Redesigning a nanobody against LsrG

The target is autoinducer 2-degrading protein LsrG from Lacipirellulaceae: MIALSVKFDVAPEHVEAFRVAVLQHAKNSLGEEGCRRFDVCIDPEDAQRFFLYEMYDDKEALEVHRAADYFTKFGDTIENWVTDKDISLWKLASATAADAV

The starting nanobody, numbered sequentially along its chain: DVQLVESGGGLVNPGGSLRLSCAASGRFRSSIATGWFRQAPGKEREFVVAIDVTGDTKDAVSLEGRFTISRDNAKNTVYLQINSLRPEDTAVYYCASGSPFRESLSDSVEDYKYWGQGTLVTVSS

The two are predicted to dock like this:
């Protein structure tokens, strides 16, 4: 299982538009058979900073995600709103779950 | 926005090995696909190998697997390991980056927007 950390710095005049777009992107991504998690987080001290925590079954599932038409459309939409982007890929060392009851 | 600096070029004997580095700095430095190209005197830039942010690679088939790309994410540095060096590998080697917003493992020069200044590799005869 692959975990993906994506951080965006967004120009202040585009933050609300980015929020709408990234939440729709999260919904689209969660429709994929191989996407297990897609959380959208906002820095509590800087509304311009977003953190996406994503999980995919394997590298092939991540390739399916990155090949989707809505992935390309999302990139095109946000390209002029984003002032920085950071991405890192992680392997899950242990498959643990805290059962929410 | 991203800046790329190559290093590690030099003079080597035939059959030797060399490791080139491409250090990325500035905005988007951790979110770019990186490619290596080379240019021999009087020739056009030629694709060597590329790596994307997920670790997928694309190699030039003509280079017979002698060129291996790797990434150190903590240093924002991509490496090119060149093995079994031949006199025809003599060239200026360039690293280049694509867009942080488009997925592409491309072998085409025109798909790369940001370029380093190059590092010279000379294989003696």
């Amino acid at each position: 299982m692959i975990a993906l950390s994506v951080k965006f710095d967004v120009a202040p005049e585009h933050v609300e538009a980015f929020r709408v777009a990234v939440l729709q992107h999260a919904k689209n991504s969660l429709g994929e058979e191989g996407c297990r998690r897609f959380d959208v987080c906002i820095d509590p001290e800087d509304a311009q900073r977003f953190f996406l925590y994503e999980m995919y079954d394997d590298k092939e599932a991540l390739e399916v995600h990155r090949a989707a038409d809505y992935f390309t459309k999302f990139g095109d939409t946000i390209e002029n709103w984003v002032t920085d982007k950071d991405i890192s890929l992680w392997k899950l060392a242990s498959a643990t779950a805290a059962d929410a009851v | 926005d991203v800046q790329l600096v190559e290093s590690g070029g030099g003079l080597v004997n035939p059959g030797g090995s060399l490791r080139l580095s491409c250090a990325a700095s500035g905005r988007f430095r951790s979110s770019i696909a990186t490619g290596w190209f080379r240019q021999a005197p009087g020739k056009e830039r030629e694709f060597v190998v590329a790596i994307d942010v997920t670790g997928d690679t694309k190699d030039a088939v003509s280079l017979e697997g002698r060129f291996t790309i790797s990434r150190d994410n903590a240093k924002n540095t991509v490496y090119l390991q060149i093995n079994s060096l031949r006199p025809e590998d003599t060239a200026v080697y360039y690293c280049a980056s694509g867009s942080p917003f488009r997925e592409s493992l491309s072998d085409s020069v025109e798909d790369y927007k940001y370029w380093g200044q190059g590092t010279l590799v000379t294989v003696s005869s």

All structures and outcomes here are model predictions, and none comes from an experiment.

1. What does F101->R do in the nanobody's CDR3? Prediction: binding is greatly reduced, so the starting sequence remains the working design, the best so far and the base for each new swap. F101 rests against target G75, I78, E79 and V82, while the arginine variant cannot be placed reliably. This partly greasy patch probably prefers a ring to a charge, even with E79 nearby.

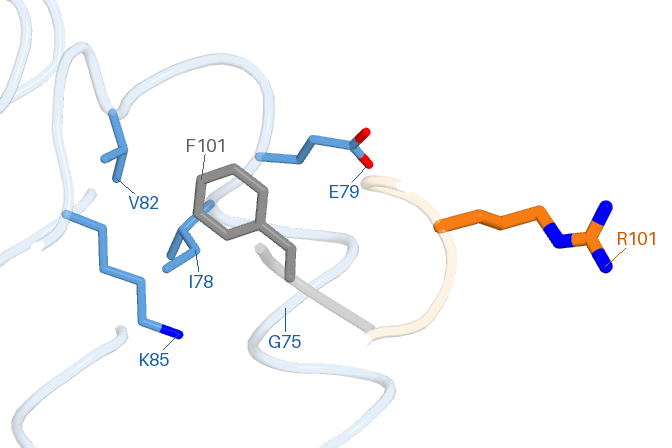
F101->R, overlaid on the earlier pose near target G75, I78, E79 and V82, with the old side chain gray, the new one orange and target residues blue. Here and below, any dashes link polar atoms that lie close in one sampled model; a bond that most other predictions lack is treated as absent in the text.

2. How do F28->W and S30->D fare in CDR1? Prediction: the modelled interface deteriorates, and both are dropped. F28 lies along target strand residues T83, D84 and K85, and S30 hydrogen-bonds to target D86. The variant's pose is uncertain, but the larger ring may fit poorly, or D30 may repel D86.

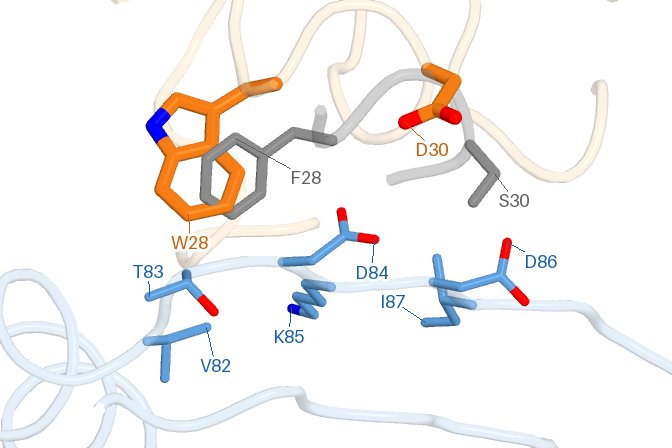
F28->W and S30->D beside target T83, D84, K85 and D86.

3. What about S30->I with CDR3's E103->T? Prediction: the pair is computed to be strongly unfavorable and is discarded. No dependable pose emerges. Isoleucine cannot make serine's hydrogen bond to target D86, nor threonine the glutamate's salt bridge to target R66, so either could be responsible.

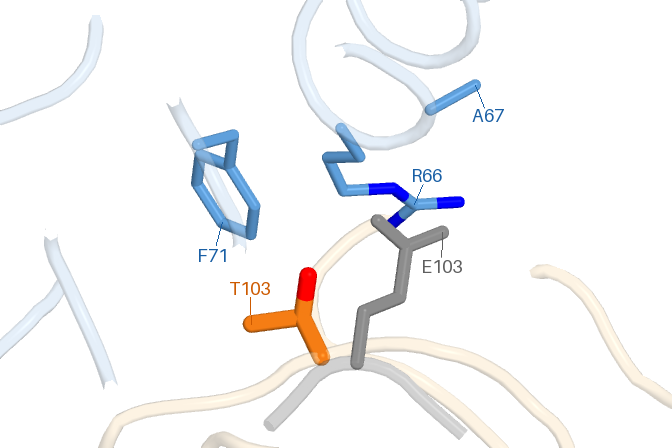
E103->T near target R66, A67 and F71.

4. What happens with S30->T and F101->L? Prediction: this design is far less likely to bind, by the model, and is set aside. Its placement is unresolved. Threonine keeps a hydroxyl for target D86 and leucine stays hydrophobic, but the added branch or the missing ring may spoil the fit.

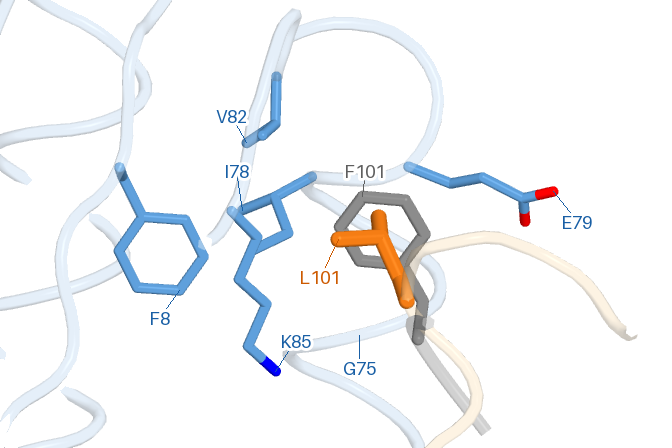
F101->L among target G75, I78, E79 and V82.

5. And CDR1's R27->K with F101->Y? Prediction: binding is sharply reduced, so neither is kept. R27 hydrogen-bonds to the backbone of target T83 and touches D84, and lysine may not reproduce that. Tyrosine brings a hydroxyl toward the patch around target I78 and V82. With no trustworthy pose, both explanations are tentative.

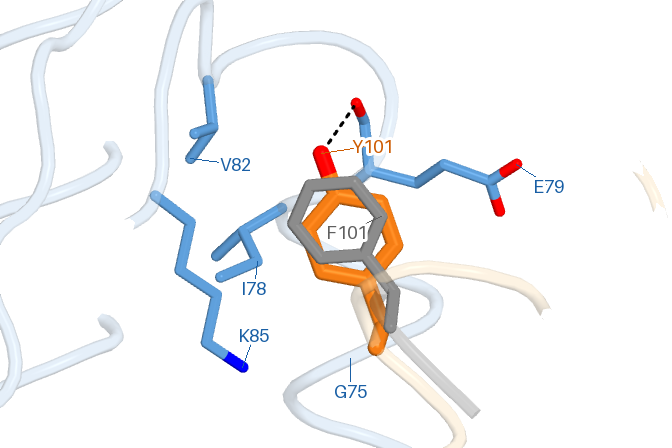
F101->Y beside target G75, I78, E79 and V82.

6. How does S30->N combine with CDR2's D52->T? Prediction: the modelled interface improves, and this becomes the working design. N30 keeps the hydrogen bond to target D86, nestles against it and adds a backbone-to-backbone bond with I87. Neither residue at binder position 52 has a lasting contact, though the binder's D56 shifts its salt bridge from target K59 to R66. Closer strand pairing may help, but the credit cannot be divided.

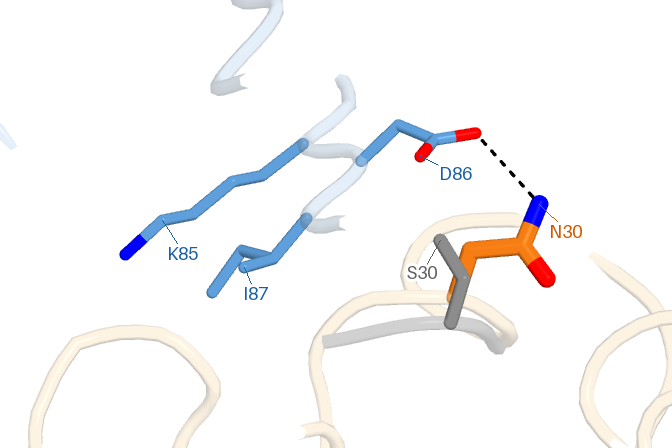
S30->N beside target K85, D86 and I87.

7. What follows from G98->R, S104->A and K113->R in CDR3? Prediction: binding is improved, and all three join the working design. None of the old residues holds a contact, and neither does R98. A104 grazes target R66, R113 just reaches target E79, and the binder's E103 now meets target I87. These small changes do not clearly explain the gain.

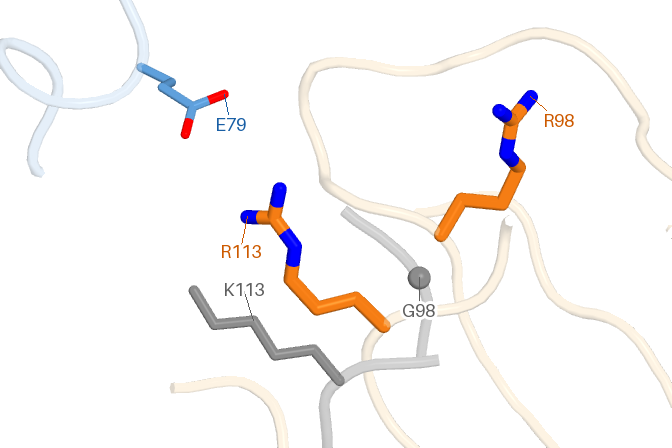
K113->R and G98->R, with target E79.

8. What comes of CDR2's V53->M and D56->N, plus R113->F? Prediction: the combination is computed to be unfavorable and is not kept. V53 sits against target I87, which methionine only brushes. N56 trades the salt bridge with target R66 for a hydrogen bond to the K59 backbone, and F113 loses the light touch on target E79. Any of these could contribute.

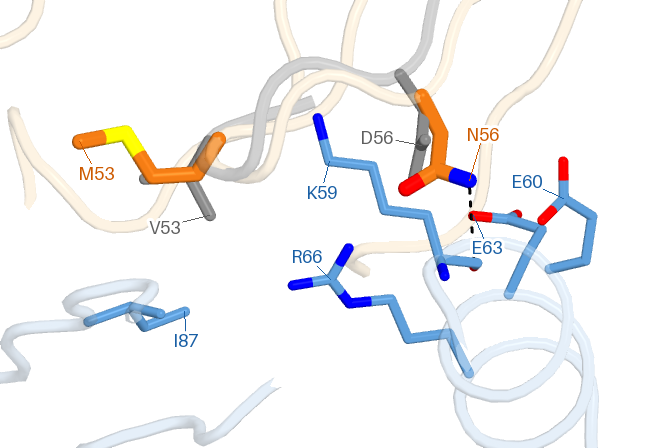
D56->N and V53->M near target K59, E63, R66 and I87.

9. How does the binder take F28->Q, CDR2's T54->Y and E103->Q? Prediction: the modelled interface deteriorates badly, leaving the working design as it is. No reliable pose remains. The swaps remove a ring from the target strand, put bulk where T54 fits among target L62, R66 and L89, and neutralize the glutamate that bridges to target R66 and K85. Each is a plausible cost.

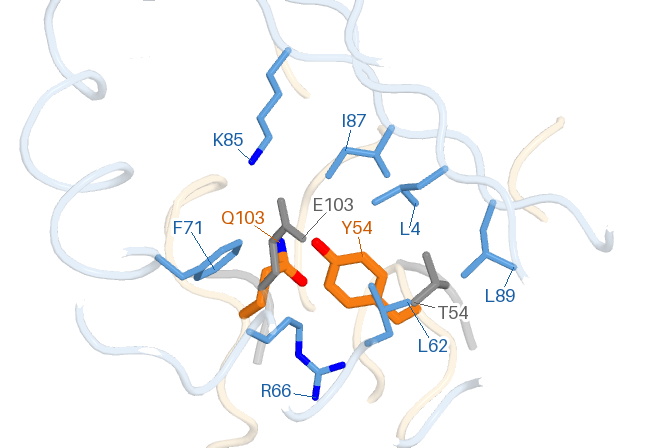
T54->Y and E103->Q among target L62, R66, K85 and L89.

10. What about T54->S with CDR3's R102->Y? Prediction: binding is greatly reduced, and both are dropped. S54 still hydrogen-bonds to target R66 and touches L89, but loses L62. Y102 leans on target T72 and replaces the salt bridge to D76 with a hydrogen bond. The missing methyl, the missing charge or both may matter.

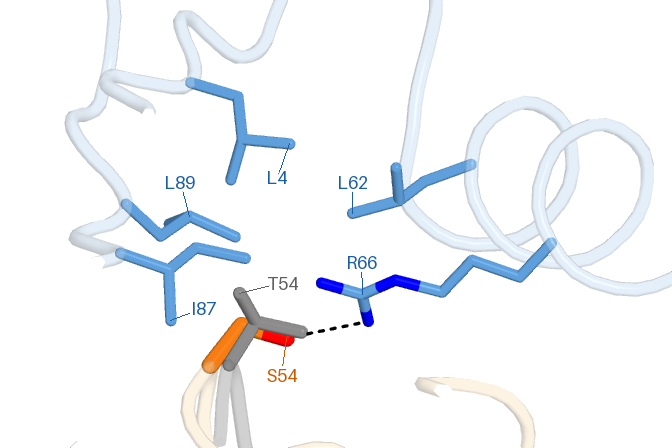
T54->S near target L62, R66 and L89.

11. How do P100->E, R102->H and E103->V fare in CDR3? Prediction: by the model, this design is much less likely to bind, and it goes no further. Its pose is unclear. P100 makes a backbone hydrogen bond to target K85, and replacing it may loosen the loop. Histidine and valine are also poor substitutes for the charged partners of target D76, R66 and K85.

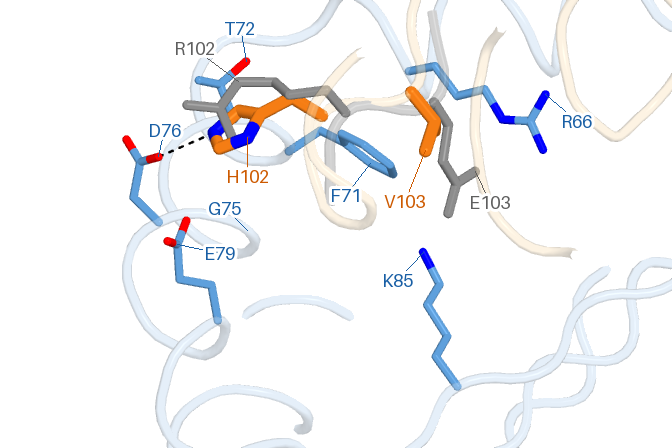
E103->V and R102->H near target R66, F71, D76 and K85.

12. What does S31->F do alone in CDR1? Prediction: it is computed to be unfavorable, so serine stays. The ring contacts target K85, D86 and I87 but cannot make serine's hydrogen bond to the K85 backbone. The binder's F28 also loses its backbone bond to target D84, which suggests that the bulk disturbs the loop's fit.

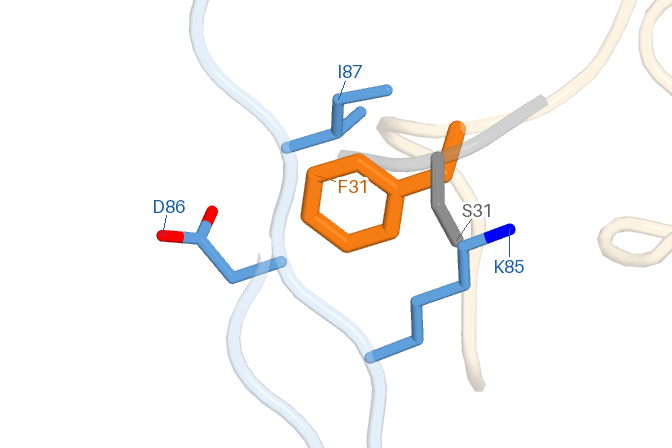
S31->F beside target K85, D86 and I87.

13. What does D56->S do alone? Prediction: binding is improved, and S56 enters the working design. Aspartate touches target K59 and bridges to R66, whereas serine hydrogen-bonds to target E63 and lies against it. In the starting design, D56 sat close to that like charge. A small hydroxyl probably suits the spot well enough to outweigh the salt bridge and some contacts lost elsewhere.

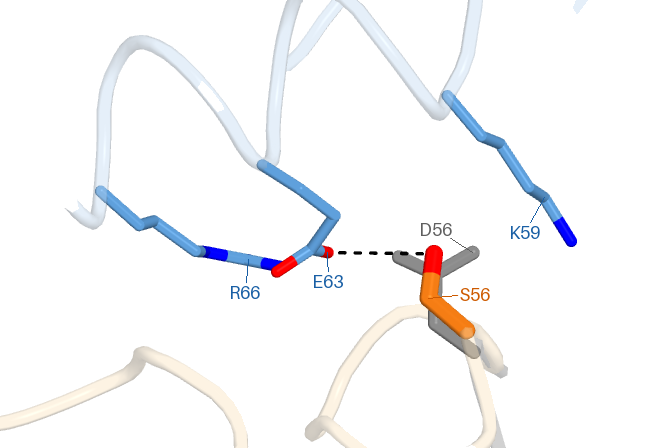
D56->S near target K59, E63 and R66.

14. And S31->A? Prediction: binding is essentially unchanged, and the working design keeps serine. Alanine gives up the hydrogen bond to the target K85 backbone but still touches K85 and I87, while the binder's N30 regains its backbone bond to I87. Alongside the phenylalanine result, this suggests that small size matters more than the hydroxyl.

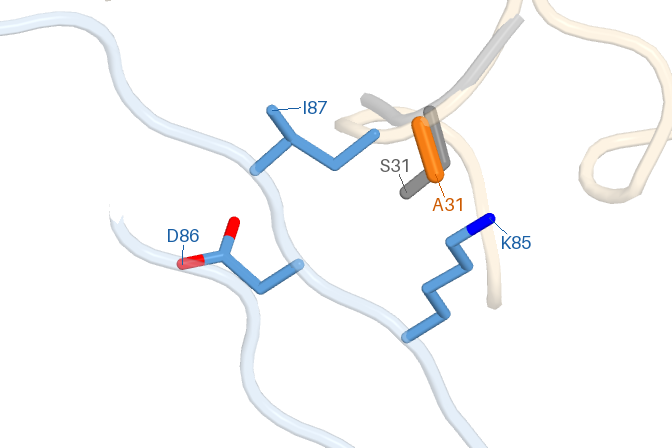
S31->A beside target K85, D86 and I87.

15. What happens with F28->Y, S31->M and S56->N? Prediction: the modelled interface deteriorates severely, and none is kept. Y28 holds target D84 and K85 but loses T83. M31 leaves the target altogether, and the binder's N30 loses its hydrogen bond to target D86. N56 touches target K59 and E63 without serine's hydrogen bond. Crowding in CDR1 is plausible, though not isolated.

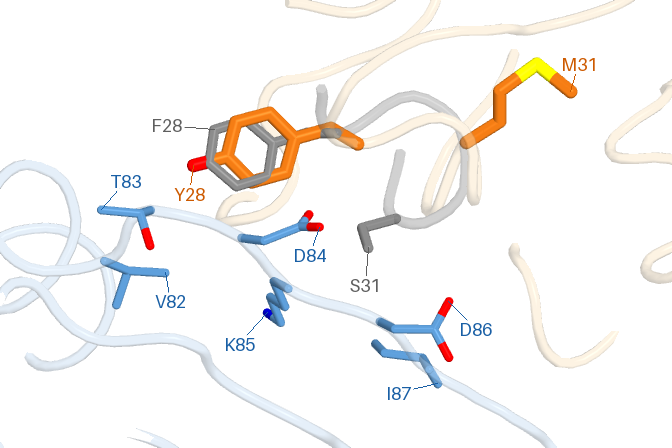
F28->Y and S31->M along target T83 to I87.

16. What is the effect of N30->S, T52->S and R113->K? Prediction: binding is reduced, so the working design stands. In that design, N30 hydrogen-bonds to target D86, T52 now hydrogen-bonds to target R66, and R113 forms a salt bridge with target E79. The serines make only glancing contact and the lysine makes none that lasts. These polar links may well be useful, though their shares are unknown.

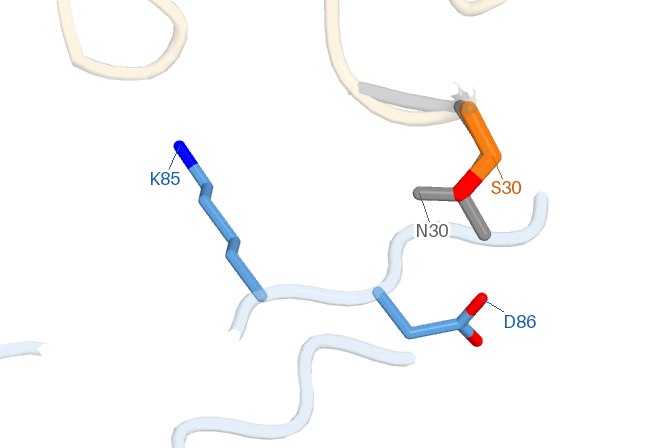
N30->S near target K85 and D86.

17. What does V109->E do in CDR3? Prediction: the swap is computed to be roughly neutral and is not carried forward. Neither side chain has a persistent contact with the target, which probably explains why the added charge matters little.

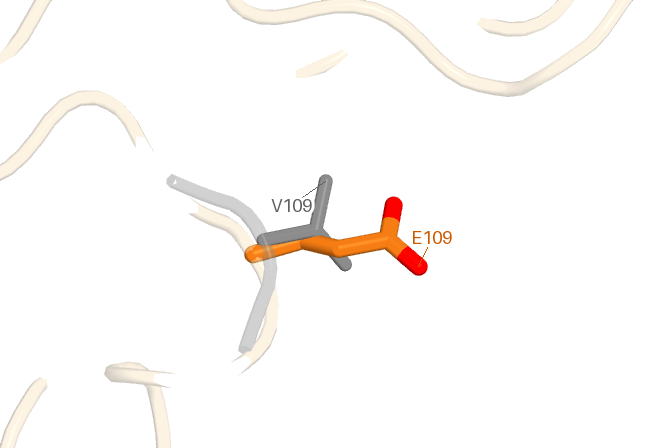
V109->E, with no target residue close enough to draw.

The best design overall is design 13, which carries S30->N, D52->T, D56->S, G98->R, S104->A and K113->R. It has a confidently modelled interface, and its predicted binding is much improved over the start.

Its sequence: DVQLVESGGGLVNPGGSLRLSCAASGRFRNSIATGWFRQAPGKEREFVVAITVTGSTKDAVSLEGRFTISRDNAKNTVYLQINSLRPEDTAVYYCASRSPFREALSDSVEDYRYWGQGTLVTVSS

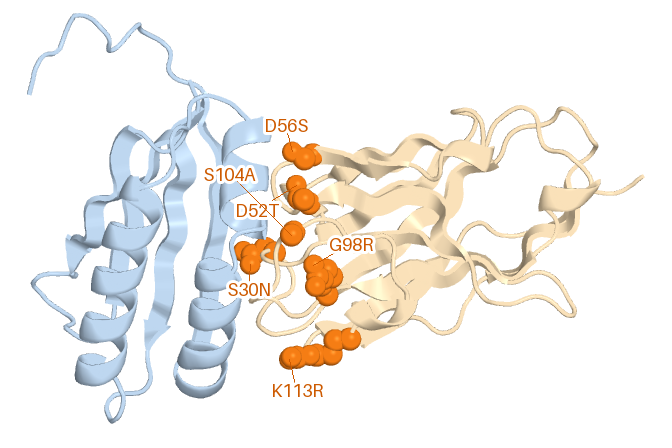
The final complex, with the target pale blue, the binder pale orange and the side chains that differ from the start as orange spheres.

The predictions favor a binder that spans the target's strand from T83 to L89 and the neighboring helices. Along the strand, they favor the binder's F28 against T83 to K85, N30 bonded to D86, a small serine or alanine at 31, V53 against I87 and the P100 backbone bonded to K85. In CDR2, compact hydroxyl side chains suit the helix: T52 and T54 bond to target R66, with T54 also meeting L62 and L89, and S56 bonds to target E63.

In CDR3, the model favors F101 on the patch around target I78 and V82, with complementary charges nearby: R102 for target D76, E103 for R66 and K85, and R113 for E79.

The predictions argue against arginine at binder position 101, bulk at 31 and a negative charge at 56, each tested alone. Replacing the binder's F28, T54, R102 or E103, or trying leucine or tyrosine at 101, also looks risky, though that evidence comes only from combined swaps.